The binder covers a patch of helices and connecting loops on the ATP-dependent Clp protease ATP-binding subunit ClpC1 from Posidoniimonas polymericola. This surface mixes hydrophobic side chains with polar and charged ones. All structures and binding effects described here are computed predictions, not laboratory measurements.

Target sequence: MVKPEKMTDRSRRVLAMAGEEANARGADAVEPQHLLLGLLRDQGLAQCALGNAAGLDYEKYSATLPHPNDQGGPQRELPFSEQSQSALDAAIEELSPLGHNYVGTEHLLLGLARESGGAESLDLASLGTSFSEIRAEVYGILGHDVPQ

Starting binder, a 94-residue minibinder: SRERRRRRAARVMDVFYARAVESGAFERLPPNLQALIIHLGDQGRAIVGAPVRLEELTPEEREDVEELMREARAPDDNERLRRLLIGPRKALER

Co-folded model of the target and the binder:
């Protein structure tokens, strides 16, 4: 599990926004698609990488998902699904190749993209991209060499 | 020391980001450079804790900010700005 004291303020906001997206859609857990929506709402590095790799923005991606509930339901504190937890665990692993000691939105994106491709996770290919393309964009924005 | 370089980069990026936005230079930059500057500014703010005032900067820090601003305003593809940001990025990563 990602420890809150290591996360940047932006990363904490992304997780909070993912919770909002899950709640708005009546979900029982924060799923990978909610994490992706949170990343797309965050006007920063992860959103830029997703735009570059797949042409995604919040409006385009949200249009592919069930519409939010029009009734302002109560905010529930939702658990992360098993798939979302795997993405968060993978995000921690993405710190080491970059030499980072913090969890930023770039790591959340990399973890999410790395754990995508299973039957019950995000289908990056249907979005027109791949983990390697997203990684190349993140590393490119940061000015890091892409590992081979 | 590494800690001093990290704090210097943090203060410079905090001031630079604010100045670039205020002046209108930021909005004209390529999207990838905007994303990097936001990223480095956020890291800098986390280290300094509060907005750094221009008058608090050392002469060296002020010159760093001025150099970044000149390149942010340059009427080119901002290649030199991108290269100038590598140093601060490395300092803030550790």
């Amino acid at each position: 599990m990602v420890k809150p004291e290591k996360m940047t303020d932006r990363s904490r906001r992304v997780l909070a926004m993912a919770g909002e997206e899950a709640n708005a859609r009546g979900a029982d857990a924060v799923e990978p698609q909610h994490l992706l929506l949170g990343l797309l709402r965050d006007q920063g590095l992860a959103q830029c990488a997703l735009g570059n790799a797949a042409g995604l923005d919040y409006e385009k991606y949200s249009a592919t998902l069930p519409h939010p509930n029009d009734q302002g339901g109560p905010q529930r504190e939702l658990p992360f699904s098993e798939q979302s937890q795997s993405a968060l665990d993978a995000a921690i692993e993405e710190l080491s190749p970059l030499g980072h000691n913090y969890v930023g939105t770039e790591h959340l994106l990399l973890g999410l993209a790395r754990e995508s491709g299973g039957a019950e996770s995000l289908d990056l290919a249907s979005l027109g991209t791949s983990f390697s393309e997203i990684r190349a964009e993140v590393y490119g924005i940061l000015g890091h060499d892409v590992p081979q | 020391s590494r800690e001093r370089r990290r704090r210097r980069a943090a203060r410079v990026m905090d001031v630079f980001y604010a100045r670039a936005v205020e002046s209108g230079a930021f909005e004209r930059l390529p999207p990838n450079l905007q994303a990097l500057i936001i990223h480095l500014g956020d890291q800098g703010r986390a280290i300094v804790g509060a907005p750094v005032r221009l008058e608090e900067l050392t002469p060296e820090e002020r010159e760093d900010v001025e150099e970044l601003m000149r390149e942010a305003r340059a009427p080119d593809d901002n290649e030199r700005l991108r290269r100038l940001l590598i140093g601060p990025r490395k300092a803030l990563e550790r």

Edits and numbered positions always refer to the binder. Each variant is built on and compared with the current lead, initially the starting binder, and its edits carry forward only if it takes over that role.

## Variant 1

Q: Might the P31R variant be expected to bind more poorly?

A: No; it should bind better, and it becomes the current lead. In binder helix 2, proline only grazes target Cys48, whereas arginine rests against it. The longer, more flexible side chain probably reaches this surface more easily.

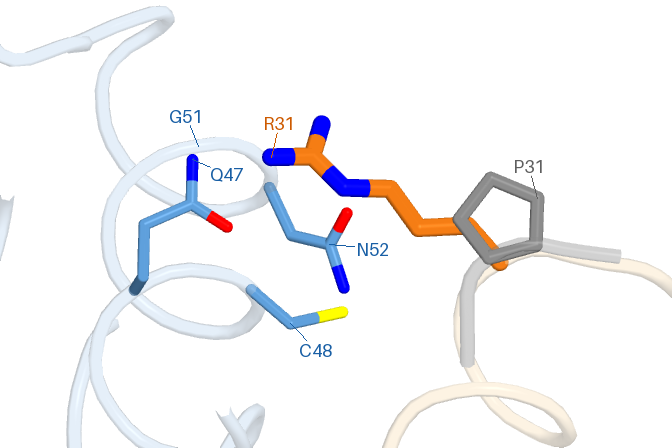
P31R near target Gln47, Cys48 and Asn52, with the old side chain gray, the new one orange and target residues blue. In every panel, a dashed line is a polar contact in that particular model; the description keeps to bonds found in a majority of the models.

## Variant 2

Q: True or false: combining A35S, L36M, R89W and E93R would favor binding.

A: False; predicted binding is far worse. Positions 35 and 36 normally touch target Cys48 and Leu142. Position 89, in helix 4, hydrogen-bonds to the backbone of target Leu142 and Gly143, and loop position 93 to target His100 and His144. The variant cannot be placed reliably, so its contacts are unknown.

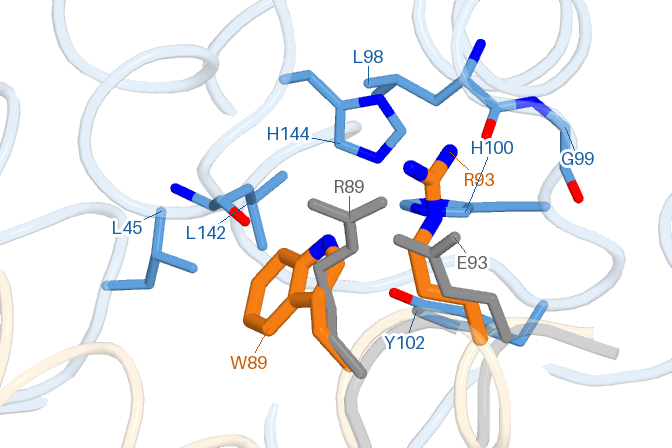
E93R and R89W, overlaid on the earlier pose, near target His100, Leu142 and His144.

## Variant 3

Q: Do A35K, L36F, E93L and R94L reduce the binder's hold on the target?

A: Yes, the predicted hold is greatly reduced. Larger side chains at 35 and 36 may crowd target Cys48 and Leu142, and leucine at 93 cannot hydrogen-bond to the target histidines. These remain guesses, since no trustworthy complex emerges.

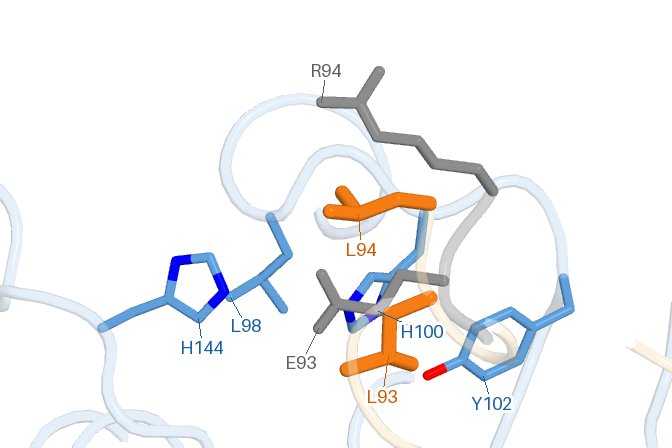
E93L and R94L near target His100, Tyr102 and His144.

## Variant 4

Q: Hypothetically, would I38D make binding worse or better?

A: Better, by prediction, and this becomes the current lead. Isoleucine in helix 2 only brushes target Arg10 and Gln43, while aspartate forms a salt bridge with Arg10. Pairing the charges apparently outweighs the contacts that binder His39 loses with target Tyr102 and Leu142.

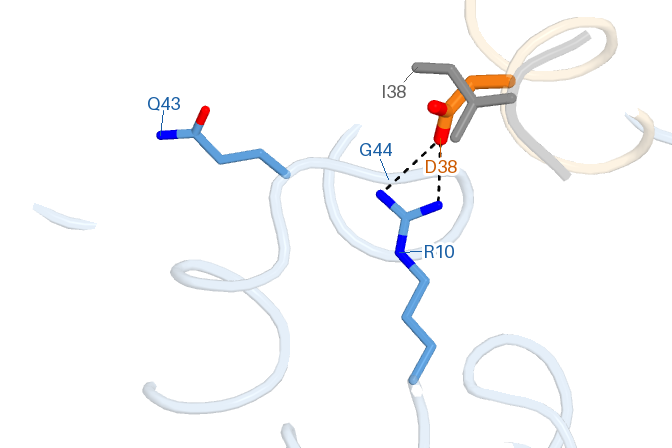
I38D near target Arg10, Gln43 and Gly44.

## Variant 5

Q: Might Q43H be expected to weaken binding?

A: No; binding should be similar, and the current lead stays. Glutamine in helix 2 hydrogen-bonds to target Tyr102, whereas histidine lies against it. Binder His39 regains target Leu142 but loses a hydrogen bond to target Glu106, and binder Asp42 settles against target Arg10. The exchanges seem to balance.

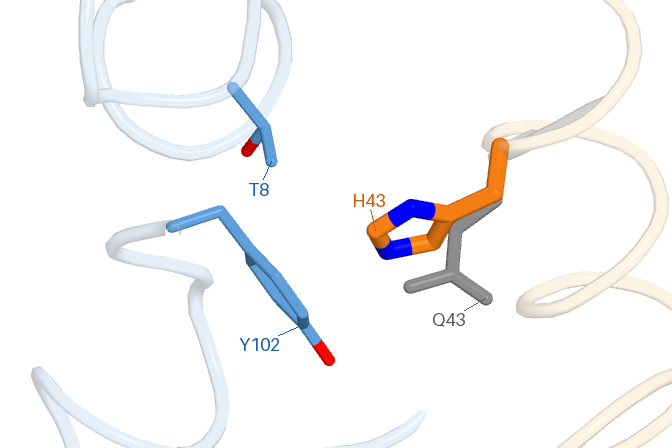
Q43H near target Thr8 and Tyr102.

## Variant 6

Q: True or false: N32D would favor binding.

A: False; it is predicted to disfavor binding. Both side chains at this helix 2 position hydrogen-bond to target Asn52 and touch target Ile141. Aspartate, however, brings a negative charge close to target Glu137, so repulsion is the likely cost.

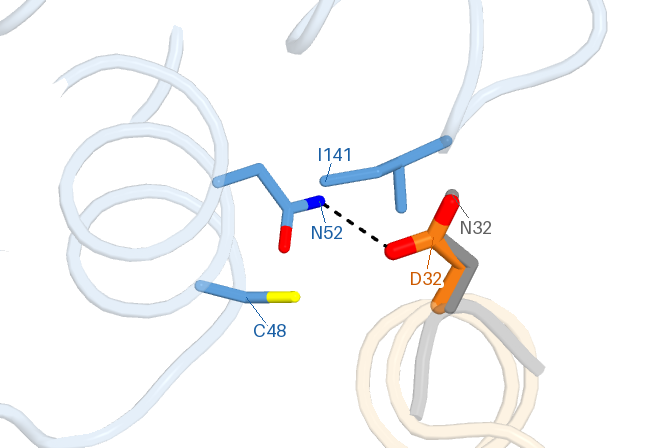
N32D near target Cys48, Asn52 and Ile141.

## Variant 7

Q: Does D38E loosen the binder's hold?

A: No, the predicted hold is essentially unchanged, so aspartate stays. Glutamate preserves the salt bridge to target Arg10, suggesting that charge matters more than length here. Binder Asp42 also pairs with that arginine, and binder His39 recovers target Tyr102, without a clear net gain.

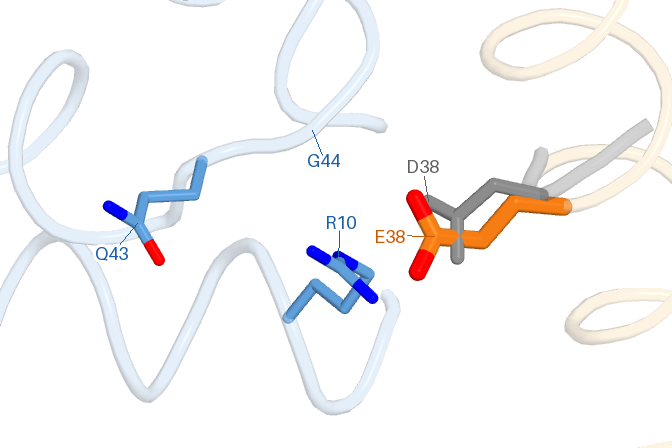
D38E near target Arg10, Gln43 and Gly44.

## Variant 8

Q: Would R31D, D38S, D42P and R89A together make binding worse or better?

A: Far worse, according to the prediction, with no dependable binding position. The edits remove the side chains that reach target Gln47 and Cys48 from 31, Arg10 from 38, and the Leu142–Gly143 backbone from 89. Proline at 42 may also distort helix 2. The blame cannot be divided among them.

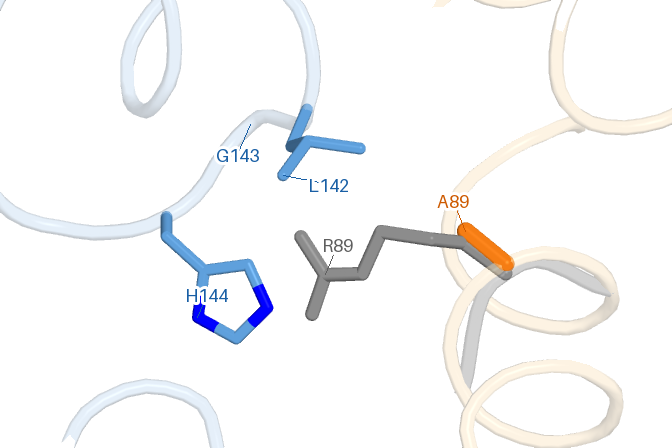
R89A, overlaid on the earlier pose, near target Leu142, Gly143 and His144.

## Variant 9

Q: Might a variant with D14A, F26L, R31P and D38P bind more poorly?

A: Yes, much poorer binding is expected, and its placement is uncertain. Positions 14 and 26 have no lasting target contact in the current lead. The prolines replace both earlier gains, including the acid paired with target Arg10, and may strain helix 2.

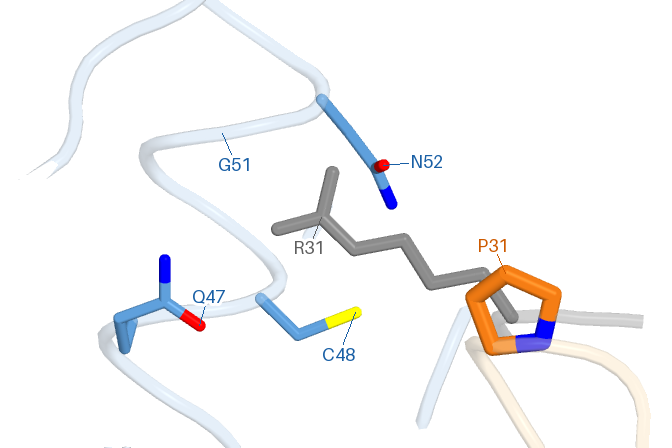
R31P near target Gln47, Cys48 and Asn52.

## Variant 10

Q: True or false: D42T, R89K, E93F and R94I together would favor binding.

A: False; predicted binding falls sharply. Threonine at 42 gains a hydrogen bond to target Arg10, but lysine at 89 loses arginine's grip on target Leu142, Gly143 and His144. Phenylalanine at 93 trades hydrogen bonds to the target histidines for contact with target Tyr102, and position 94 releases target Asn101. Positive charge alone may be insufficient at 89, although that edit is not isolated.

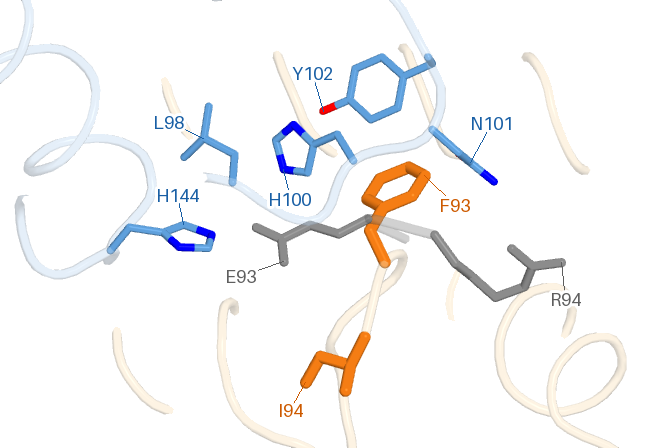
E93F and R94I near target His100, Asn101, Tyr102 and His144.

## Variant 11

Q: Do Q34R, Q43H, I47E and P88Y reduce the binder's hold?

A: No, the predicted hold becomes firmer, and all four edits enter the current lead. Histidine at 43 nestles among target Thr8, His100 and Tyr102 and hydrogen-bonds to target Glu106. Glutamate at 47, where isoleucine made no lasting contact, takes over the hydrogen bond to target Tyr102. Positions 34 and 88 remain out of steady contact, while binder Tyr17 gains a hydrogen bond to target Arg10.

Q43H alone made little difference, so it may work in partnership with I47E, but no single edit can claim the gain.

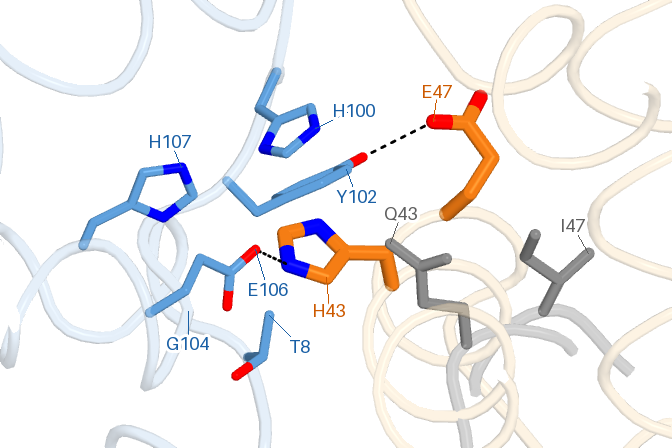
Q43H and I47E near target Thr8, His100, Tyr102 and Glu106.

## Variant 12

Q: Hypothetically, would H39E, A46S, R89L and R94P make binding worse or better?

A: Much worse in the prediction, which finds no convincing arrangement. Histidine at 39 touches target Leu45 and Leu142 and hydrogen-bonds to target Glu106, which a glutamate might repel. Leucine at 89 cannot supply arginine's hydrogen bonds. Contacts from 46 to target Thr8 and Tyr102, and from 94 to target Gly99, may suffer too.

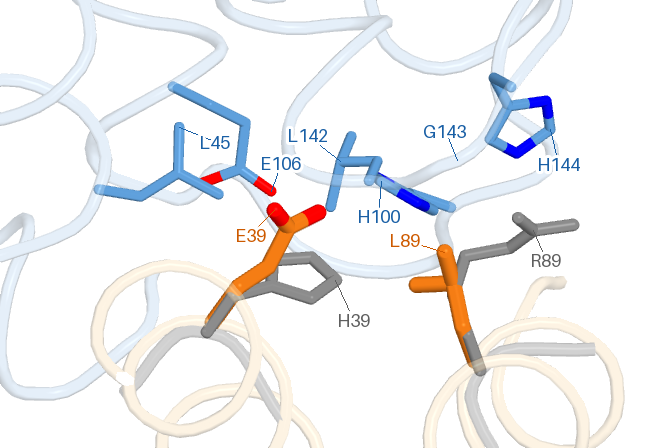
H39E and R89L, overlaid on the earlier pose, near target Leu45, Glu106, Leu142 and His144.

## Variant 13

Q: Might R6W, D38E, E47S and E93Y be expected to weaken binding?

A: Yes, poorer binding is expected. Position 38 keeps its salt bridge to target Arg10, and position 6, in helix 1, loses only a glancing contact with target Asn101. Serine at 47 gives up the hydrogen bond to target Tyr102, and tyrosine at 93 the one to target His144. Those polar losses are plausible causes.

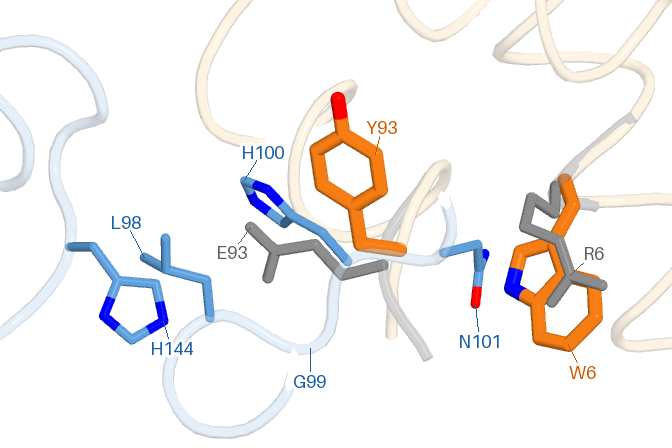
E93Y and R6W near target His100, Asn101 and His144.

## Variant 14

Q: True or false: H39F, E47D, L92A and E93D together would favor binding.

A: False; they are predicted to disfavor it. Phenylalanine at 39 still touches target Leu45 and Leu142 but cannot hydrogen-bond to target Glu106. The shorter acids apparently fall short: 47 loses target Tyr102, and 93 only skims target His100 and His144. Position 92 loses a faint contact with target Asn101.

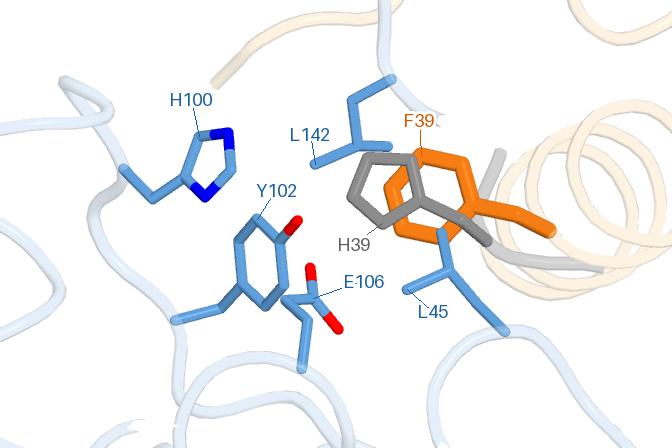
H39F near target Leu45, Glu106 and Leu142.

## Variant 15

Q: Does E93D on its own reduce the binder's hold?

A: No, the predicted hold is about the same, and glutamate stays. Aspartate loses the hydrogen bond to target His144 and makes only light contact around target Gly99 and His100. That bond therefore seems dispensable, which points to the other edits, or their combination, in variant 14.

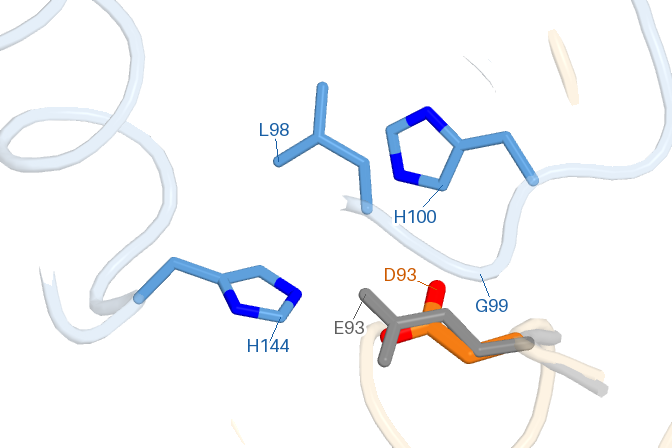
E93D near target Gly99, His100 and His144.

## Variant 16

Q: Would R31K make binding worse or better?

A: Neither, by prediction, so arginine stays. Lysine still leans on target Cys48 and hydrogen-bonds to target Asn52, losing only the bond to the Cys48 backbone. A long side chain with a hydrogen-bond donor at its tip appears sufficient.

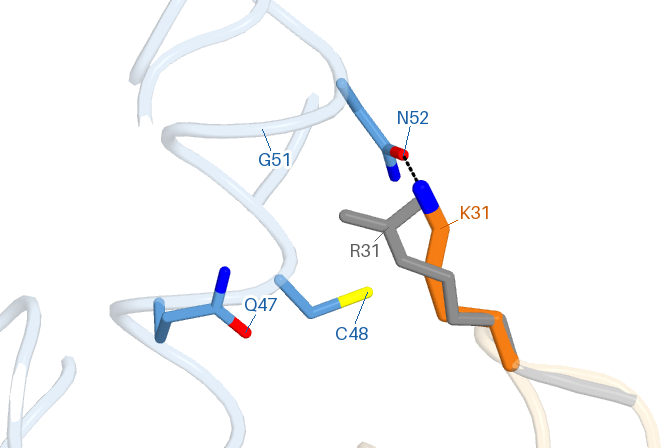
R31K near target Gln47, Cys48 and Asn52.

## Variant 17

Q: Might the D42E variant be expected to bind more poorly?

A: Yes, it should bind more poorly. Aspartate in helix 2 hydrogen-bonds to target Thr8 and the backbone of target Arg10. Glutamate exchanges these for a salt bridge with Arg10, while binder Tyr17 loses that arginine and binder Ala35 loses target Leu45 and Ile141. The extra length probably upsets a close fit.

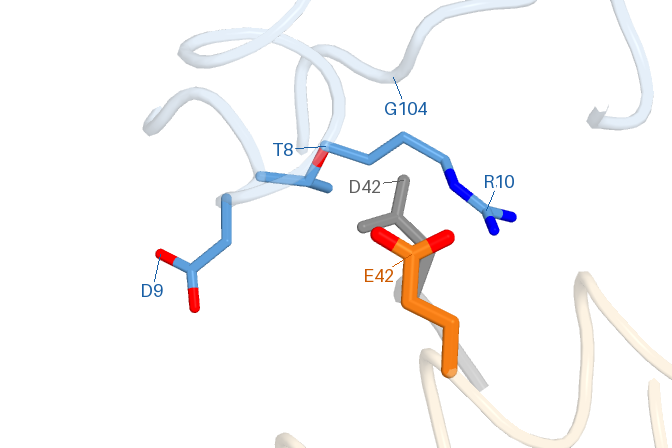
D42E near target Thr8, Asp9 and Arg10.

## Variant 18

Q: True or false: R94A would favor binding.

A: False; predicted binding is about the same, and the current lead stays. This terminal arginine touches target Gly99 and Asn101 and shares a backbone hydrogen bond with Gly99. Alanine keeps no steady contact, suggesting that these interactions contribute little.

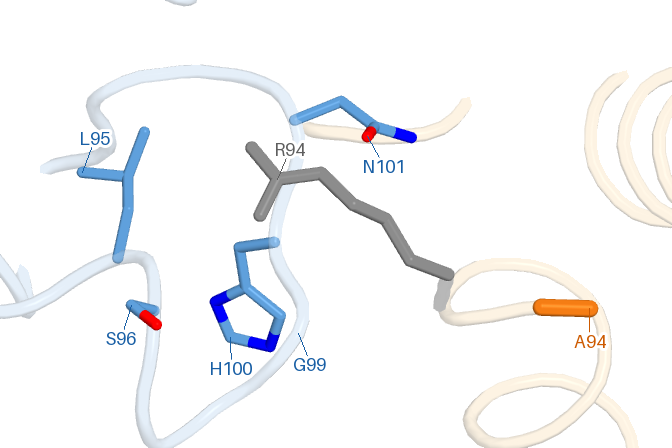
R94A near target Gly99, His100 and Asn101.

## The resulting design

Variant 11 is the best overall, carrying P31R, Q34R, I38D, Q43H, I47E and P88Y. Its interface is modelled with confidence, and it is predicted to bind far better than the starting binder.

Final sequence: SRERRRRRAARVMDVFYARAVESGAFERLPRNLRALIDHLGDHGRAEVGAPVRLEELTPEEREDVEELMREARAPDDNERLRRLLIGYRKALER

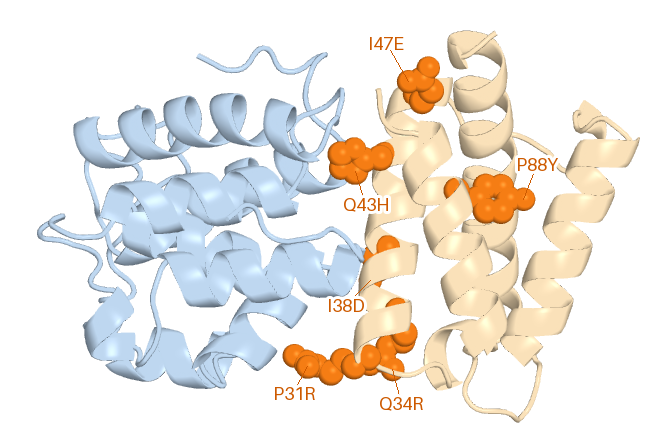
The final complex, with the target pale blue, the binder pale orange and side chains differing from the start as orange spheres.

## What this target wants

Binder helix 2 carries most of the interface. The predictions favor arginine or lysine at 31 beside target Cys48, neutral asparagine at 32, an acid at 38 to pair with target Arg10, and the short aspartate at 42 beside target Thr8. They also favor histidine at 43 together with glutamate at 47 around target Tyr102.

Evidence from combined edits alone supports keeping alanine at 35 and leucine at 36 against the target's hydrophobic patch, histidine at 39 facing target Glu106, and arginine at 89 against the Leu142–Gly143 backbone. Position 93 tolerates either acid, and 94 tolerates alanine.

The predictions discourage a negative charge at 32 and a longer acid at 42. Less certainly, they argue against adding prolines to helix 2, shortening 47 or replacing arginine at 89.